# Designing a nanobody against an RNA polymerase sigma-24 subunit

The target is the RNA polymerase sigma-24 subunit from the Terrabacteria group, or possibly one domain of it.

Target sequence: MALLQRYMDAVARVDIDAMVELVREDVVLTMPPNPFWFTSRDAMFAFIRPNLDPASPMFVGHWRTLPVRVNGQLGMAGYLQRPGTSVFRAQLIDVLRIEDGRVAQITTFEPHLFPAFGLPMTL

Starting nanobody, numbered sequentially like the target: QVQLVESGGGLVQAGGSLRLSCAASGFTISNSNTHWYRQAPGKEREWVAAILIFLGFTHYADSVKGRFTISRDNAKNTVYLQMNSLKPEDTAVYYCNVERAGGGGRTENYWGQGTQVTVSS

A model of the two together, with the target as the first chain:
Amino acid sequence: MALLQRYMDAVARVDIDAMVELVREDVVLTMPPNPFWFTSRDAMFAFIRPNLDPASPMFVGHWRTLPVRVNGQLGMAGYLQRPGTSVFRAQLIDVLRIEDGRVAQITTFEPHLFPAFGLPMTL
Amino acid sequence: QVQLVESGGGLVQAGGSLRLSCAASGFTISNSNTHWYRQAPGKEREWVAAILIFLGFTHYADSVKGRFTISRDNAKNTVYLQMNSLKPEDTAVYYCNVERAGGGGRTENYWGQGTQVTVSS
């Protein structure tokens, strides 16, 4: 829970340096059913950083997060407010595998799963 | 070998529609950020739209919002730009650009050869 809370806080405040600190260098990120995956921290953040930086023209918006458990694993439900909008909409569920006190694997799921976990589709 | 082939350009009257395609080979298009740029004669190249690796988010230049839609068909390894309500100022060569992850945290950029769009009044 402590690591999950730090992960959620870093996402919500868009603290990229904090996110990097929480994640292993050899992290694996997958996004089912998309066959694409990242197999290193450097590759993952090289692509994600412009989407998280409010100064970037590719900034996706602001996040709010809720904890969730997925088959006993720790997870985070992410809600995204797109620039110019007022509603936080269900966007993803990150399921985390922790090794040696850092995130070793992230599996990102689509928002259609939110009702199955009793999560609202908007905030 | 990475290749990008644009198609779908042509001559169309103002108010008309065209759909551009950017077909990728040598890599999986969903593993990249894909952009459309355009360049009119005598002008600098202008960013138009993007579809991102990150959850497939889309972004548009203000000049095309509401008229253009970028999309991706992973089964065909292709990114599309649906252009509606075309105006003469949309006349340009349209280029597909792909950003991919390279070694050492670097990004690699690949460009297609472009496809001409001409909008007559």

Every structure and every effect on binding described here is a computed prediction, not a measurement.

## S30G + F54H

Problem. The starting design is the incumbent, and it has no reliable placement on the target, so its contacts are unknown. What happens if CDR1 loses a serine side chain and a CDR2 phenylalanine becomes the more polar histidine?

Solution. The design ranks worse. It also lacks a reliable placement, so contacts cannot explain why.

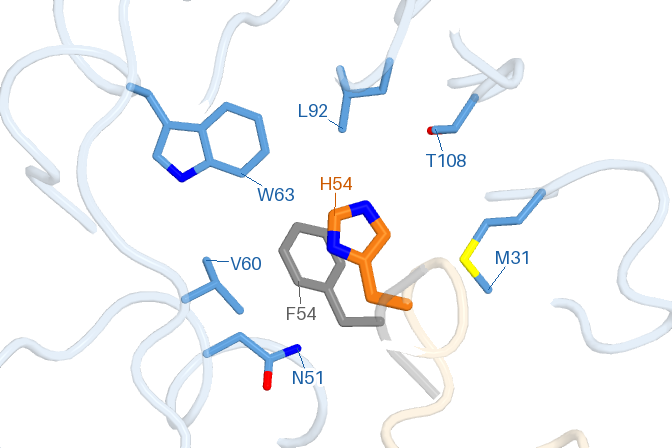
F54H near target M31, N51, V60, W63, L92 and T108, with the old side chain gray, the new one orange and target residues blue. Each close-up shows one of several predicted models, with close polar atoms joined by dashes; only those that persist from model to model count as bonds in the text.

## N31M + R100F

Problem. Binder N31 in CDR1 and R100 in CDR3 are polar, with no known partners. How do hydrophobic replacements fare?

Solution. This is a poorer predicted binder. Its position remains uncertain, so added hydrophobicity at these sites is not enough to define an interface.

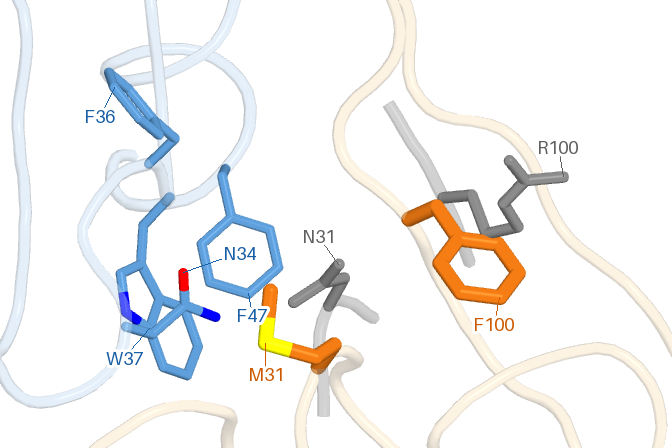
N31M + R100F with target N34, F36, W37 and F47.

## H59W + T107I

Problem. Neither binder H59 in CDR2 nor T107 in CDR3 has established contacts. What do the bulkier tryptophan and the nonpolar isoleucine do?

Solution. Together they are expected to hurt. No dependable binding mode emerges to suggest a reason.

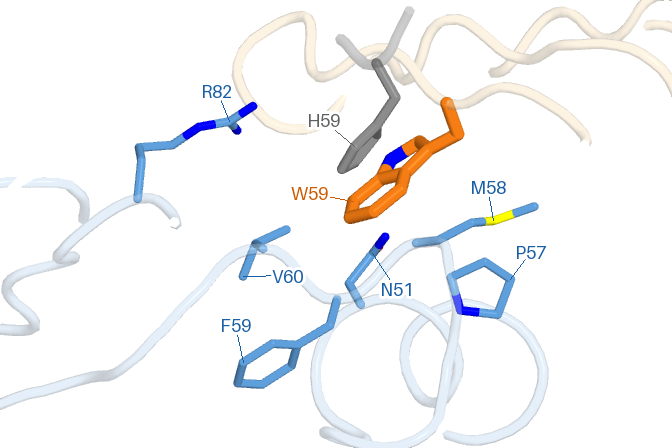
H59W with target N51, P57, M58, F59, V60 and R82.

## N31K + A101Y

Problem. CDR1 gains a positive charge and CDR3 a large ring, again at sites without known partners. How does this design compare?

Solution. It ranks worse, with no trustworthy contacts to interpret. The starting design remains the incumbent.

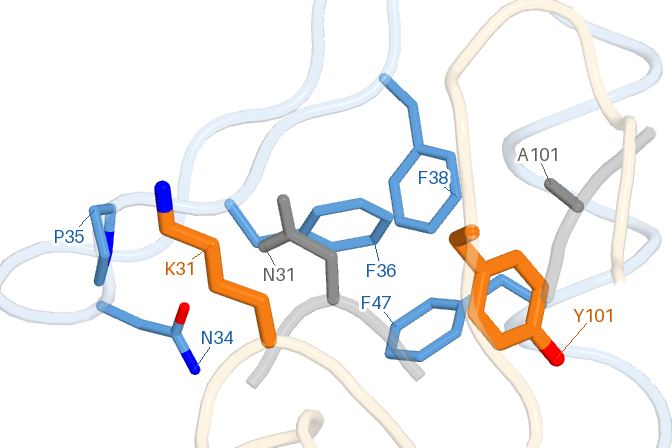
N31K + A101Y with target N34, P35, F36, F38 and F47.

## N33D + I53F

Problem. Binder N33 in CDR1 becomes acidic, and I53 in CDR2 becomes aromatic. Neither has defined contacts yet. What follows?

Solution. The design ranks better and becomes the incumbent, now with a credible placement. Binder F53 nestles against target M31, F36 and F38, all in loops, and F47 in a helix. Binder D33 also meets target F47. A phenyl ring plausibly suits this aromatic cluster, although the two substitutions are not separated.

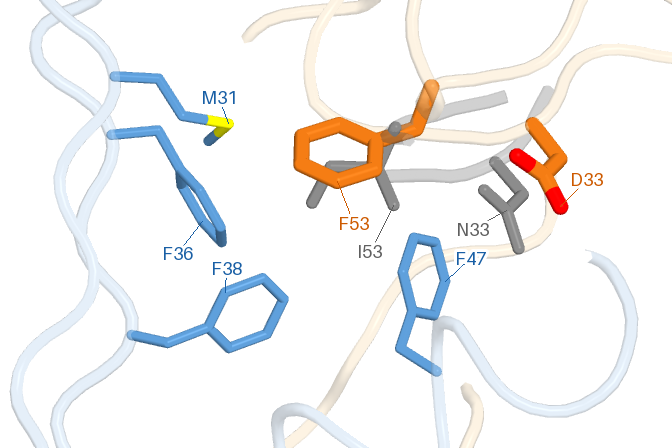
N33D + I53F with target M31, F36, F38 and F47.

## F57S + H59F

Problem. In CDR2, binder F57 lies against target V60, L80, R82 and Q91, while H59 rests on target M58. What if position 57 gives up its ring and position 59 takes a nonpolar one?

Solution. The pair is predicted to destabilize the complex, and the placement becomes uncertain again. Serine probably cannot cover the surface that phenylalanine does, though H59F may contribute.

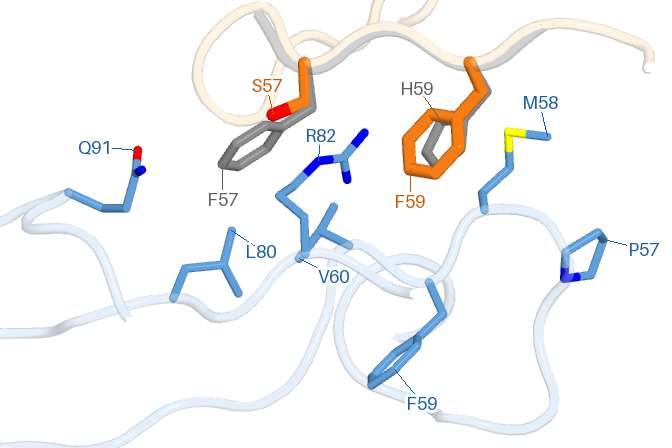
F57S + H59F laid onto the earlier design's pose, with target P57, M58, F59, V60, L80, R82 and Q91.

## F53I + F54P

Problem. Binder F53 sits among target M31, F36, F38 and F47, and its neighbor F54 contacts target N51, V60 and W63. What is the effect of isoleucine and proline here?

Solution. The result is a far poorer predicted binder that cannot be placed reliably. Losing adjacent rings likely removes much of the buried surface, and proline may also distort CDR2.

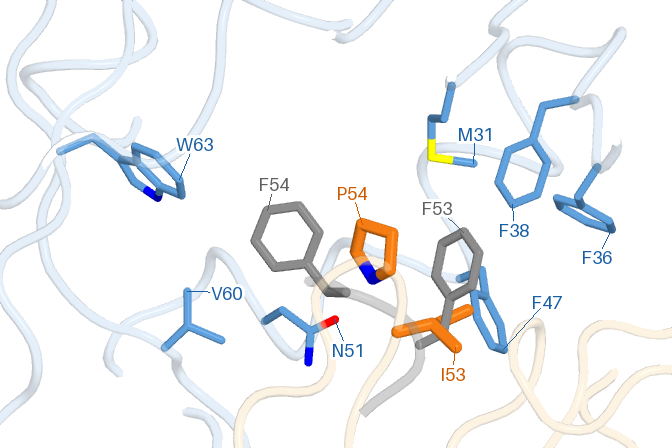
F53I + F54P laid onto the earlier design's pose, with target M31, F36, F38, F47, N51, V60 and W63.

## L55F + E99V

Problem. Binder L55 in CDR2 contacts target strand residues Q91 and L92, while E99 in CDR3 grazes target F47. How do a ring and a small hydrophobic side chain compare?

Solution. They are expected to help, and both are carried forward. Each keeps the same partners. Elsewhere, binder H35 and A50 reach target M58, while binder F54 trades target N51 for L92 and binder F53 loses target F38. The gain may come from a broader face against the strand, from removing a charge beside target F47, or both.

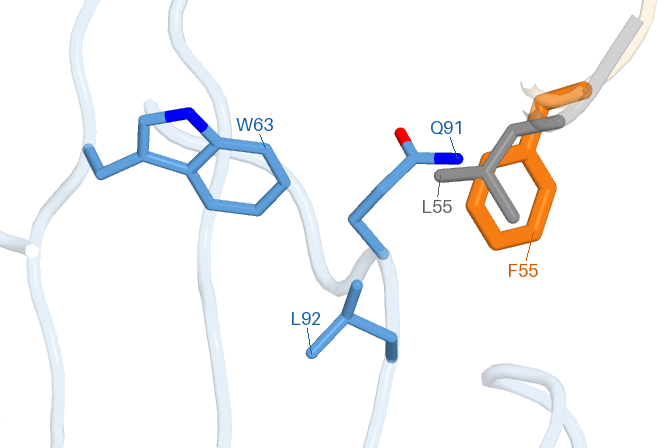
L55F with target W63, Q91 and L92.

## G104T + T107L

Problem. In CDR3, binder G104 has no consistent partner and T107 only brushes target F47. What happens when both grow?

Solution. This design ranks better and takes over as incumbent. Binder L107 lies against target F38 and F47, while T104 lightly touches target W37 and T39. Binder D33 and V99 also settle against target F47. Binder F55 exchanges target L92 for P111, and binder N31 leaves target F36. Leucine plausibly fills the space between the target's rings better than threonine, though G104T may share the credit.

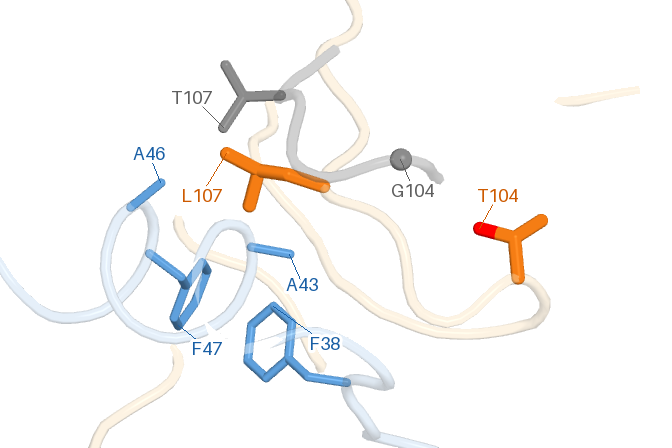
G104T + T107L with target F38, A43, A46 and F47.

## F53I + L107V

Problem. Binder F53 contacts target M31, F36 and F47, and L107 contacts target F38 and F47. How do smaller, still hydrophobic residues fare?

Solution. The design ranks worse. Binder I53 no longer reaches target M31, and V107 misses target F38. Hydrogen bonds also disappear between binder N31 and target N34, and between the backbones of binder G105 and target T39. This patch seems to need reach and shape as well as hydrophobicity.

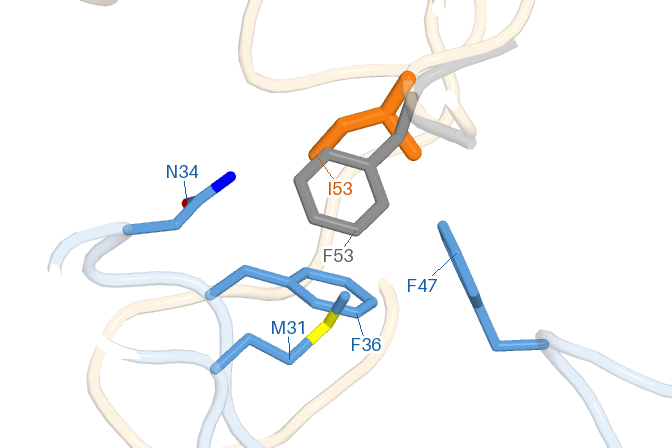
F53I with target M31, N34, F36 and F47.

## L52P + F57Y

Problem. In CDR2, binder L52 skims target N51, M58 and V60, while F57 rests against target V60, L80 and R82. What do a proline and an added hydroxyl bring?

Solution. They give a poorer predicted binder. Binder P52 contacts target M58, and Y57 hydrogen bonds to target Q91 but leaves V60. Although some contacts form elsewhere, binder F54 loses target W63, F55 loses target P111, and the G105 backbone bond to target T39 breaks. The rearrangement may cost more than the new bond returns.

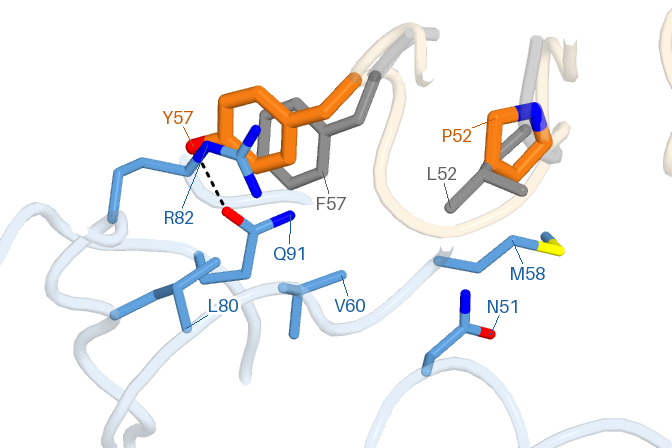
L52P + F57Y with target N51, M58, V60, L80, R82 and Q91.

## F55M + L107E

Problem. Binder F55 contacts target Q91 and P111, and L107 lies against target F38 and F47. What comes of a flexible methionine and a charged glutamate?

Solution. These substitutions are expected to hurt. Binder M55 only grazes target Q91, E107 finds no lasting partner, and the G105 backbone bond to target T39 is lost. A carboxylate is costly to bury among phenylalanines, which may be why E107 stays clear.

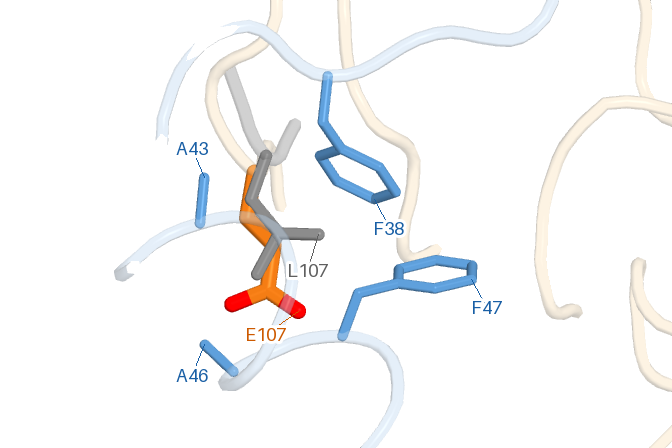
L107E with target F38, A43, A46 and F47.

## D33T + R106G

Problem. Binder D33 sits against target F47, whereas R106 in CDR3 has no regular contact. What is the effect of removing both charges?

Solution. It is predicted to stabilize the complex, making this design the incumbent. The new contacts are light: binder T33 with target F47, and G106 with target F38 and A43. Binder F54 moves from target W63 to T108 and E110, F55 trades target P111 for V60, and N31 loses its bond to target N34. A neutral residue may suit the target's ring better, or glycine may let CDR3 settle, but the contacts do not decide.

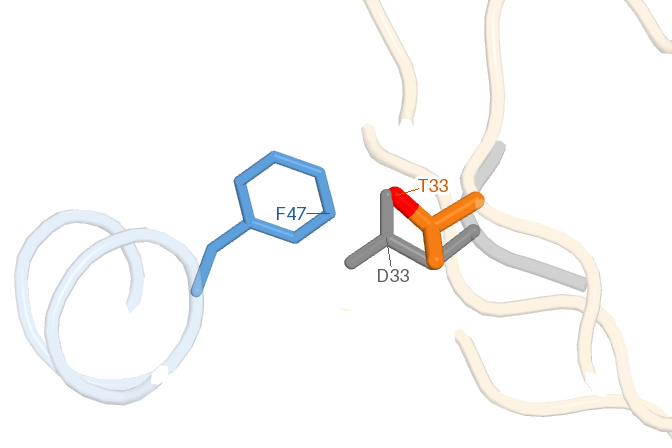
D33T with target F47.

## F53R + A101G

Problem. Binder F53 contacts target M31, F36 and F47, and A101 in CDR3 tucks against target F36 and F38. How does the design respond to arginine and glycine?

Solution. It ranks far worse, and no reliable placement survives. Arginine would bring a charge into a nonpolar cluster, while glycine removes a methyl group from the same patch. Either could be responsible.

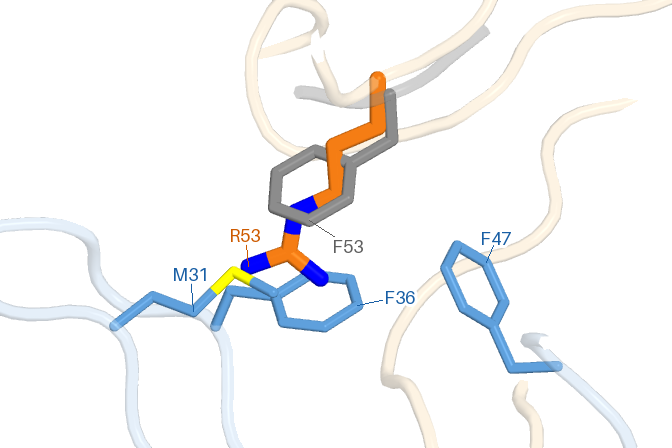
F53R laid onto the earlier design's pose, with target M31, F36 and F47.

## L52I + F57Y

Problem. Binder L52 now rests on target M58, and F57 on target V60, L80, R82 and Q91. What do two conservative substitutions do?

Solution. The pair is expected to hurt. Binder I52 keeps target M58, but framework residue W47 loses it. Binder Y57 again bonds to target Q91 and leaves V60. That recurring trade suggests the hydroxyl draws the ring off a useful hydrophobic contact, although both tyrosine designs also change position 52.

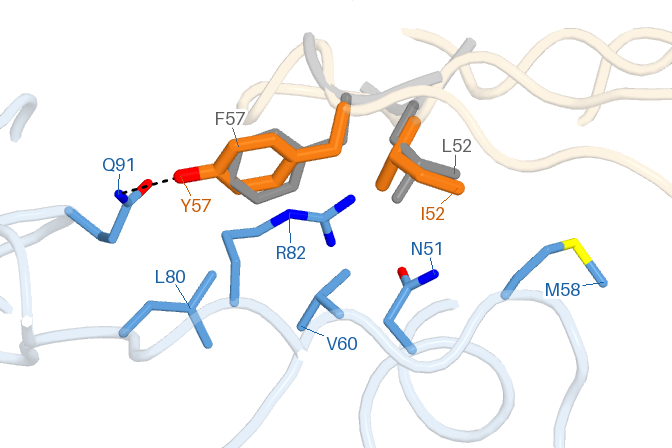
L52I + F57Y with target N51, M58, V60, L80, R82 and Q91.

## T33Y + G105E

Problem. Binder T33 brushes target F47, and G105 forms a backbone hydrogen bond with target T39. What happens with much larger side chains?

Solution. The design is a far poorer predicted binder. Binder Y33 does contact target F47, N51 and M58, hydrogen bonding to N51 and the F47 backbone. However, binder E105 loses the bond to target T39, and binder W47, F55 and V99 lose target M58, Q91 and F47, respectively. Tyrosine may wedge the surfaces apart, or glutamate may disfavor a loop shape that glycine allows.

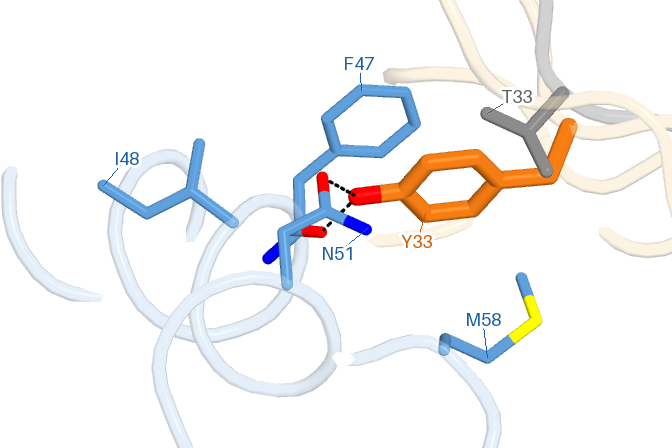
T33Y with target F47, I48, N51 and M58.

## L52S + L107I

Problem. Binder L52 contacts target M58, and L107 contacts target F38, A46 and F47. How do a small polar residue and an isomer of leucine compare?

Solution. They are predicted to destabilize the complex greatly. Binder S52 only skims target N51 and M58, and I107 trades target F38 for A43. Binder W47 loses target M58, F53 loses target M31, and F54 shifts from target T108 to V60 and W63. Thinner cover over target M58 and the missing F38 contact are both plausible causes. The incumbent stays.

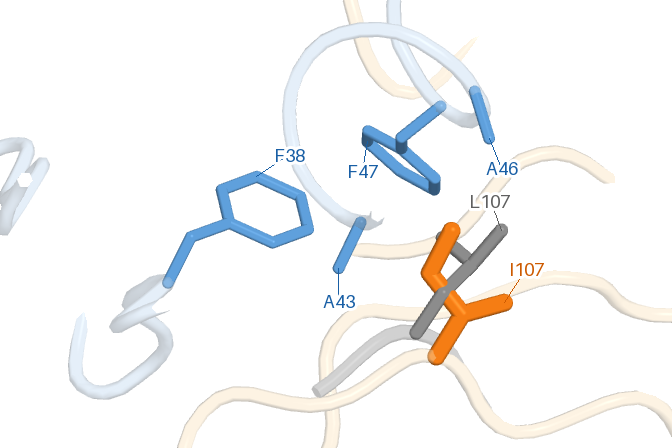
L107I with target F38, A43, A46 and F47.

## The final design and what the target wants

The best design carries N33T + I53F + L55F + E99V + G104T + R106G + T107L. It ranks far better than the start, and its predicted interface is moderately confident.

Final sequence: QVQLVESGGGLVQAGGSLRLSCAASGFTISNSTTHWYRQAPGKEREWVAAILFFFGFTHYADSVKGRFTISRDNAKNTVYLQMNSLKPEDTAVYYCNVVRAGGTGGLENYWGQGTQVTVSS

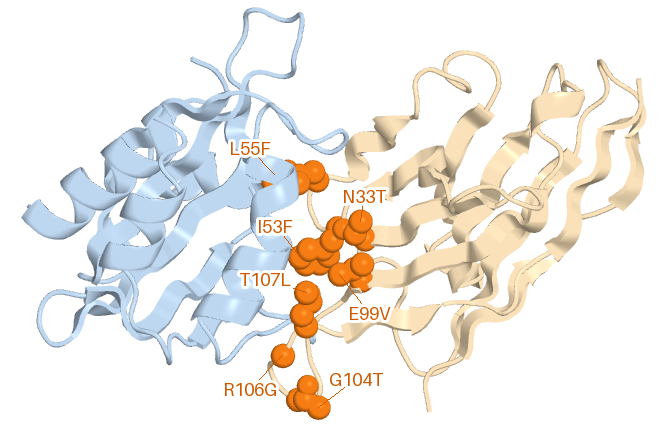
The whole final complex, with the target pale blue, the binder pale orange and side chains that differ from the start as orange spheres.

The predictions favor a largely hydrophobic interface, though paired substitutions leave individual credit uncertain. The target's M31, F36, F38 and F47 cluster takes an aromatic ring at binder position 53, leucine at 107, and small nonpolar residues at 99 and 101. Binder phenylalanines 54, 55 and 57 spread over target V60 and strand residues including W63, L80, Q91, L92 and T108. Target M58 is surrounded by binder H35, W47, A50, L52 and H59, with leucine preferred at 52.

The modelled complex also favors a small neutral residue at binder position 33 and glycines in CDR3, where G102 and G105 make backbone hydrogen bonds with target W37 and T39. The predictions argue against charges in the aromatic cluster, proline or smaller side chains in CDR2, valine or isoleucine in place of binder L107, and new hydrogen bonds that come at the expense of existing packing.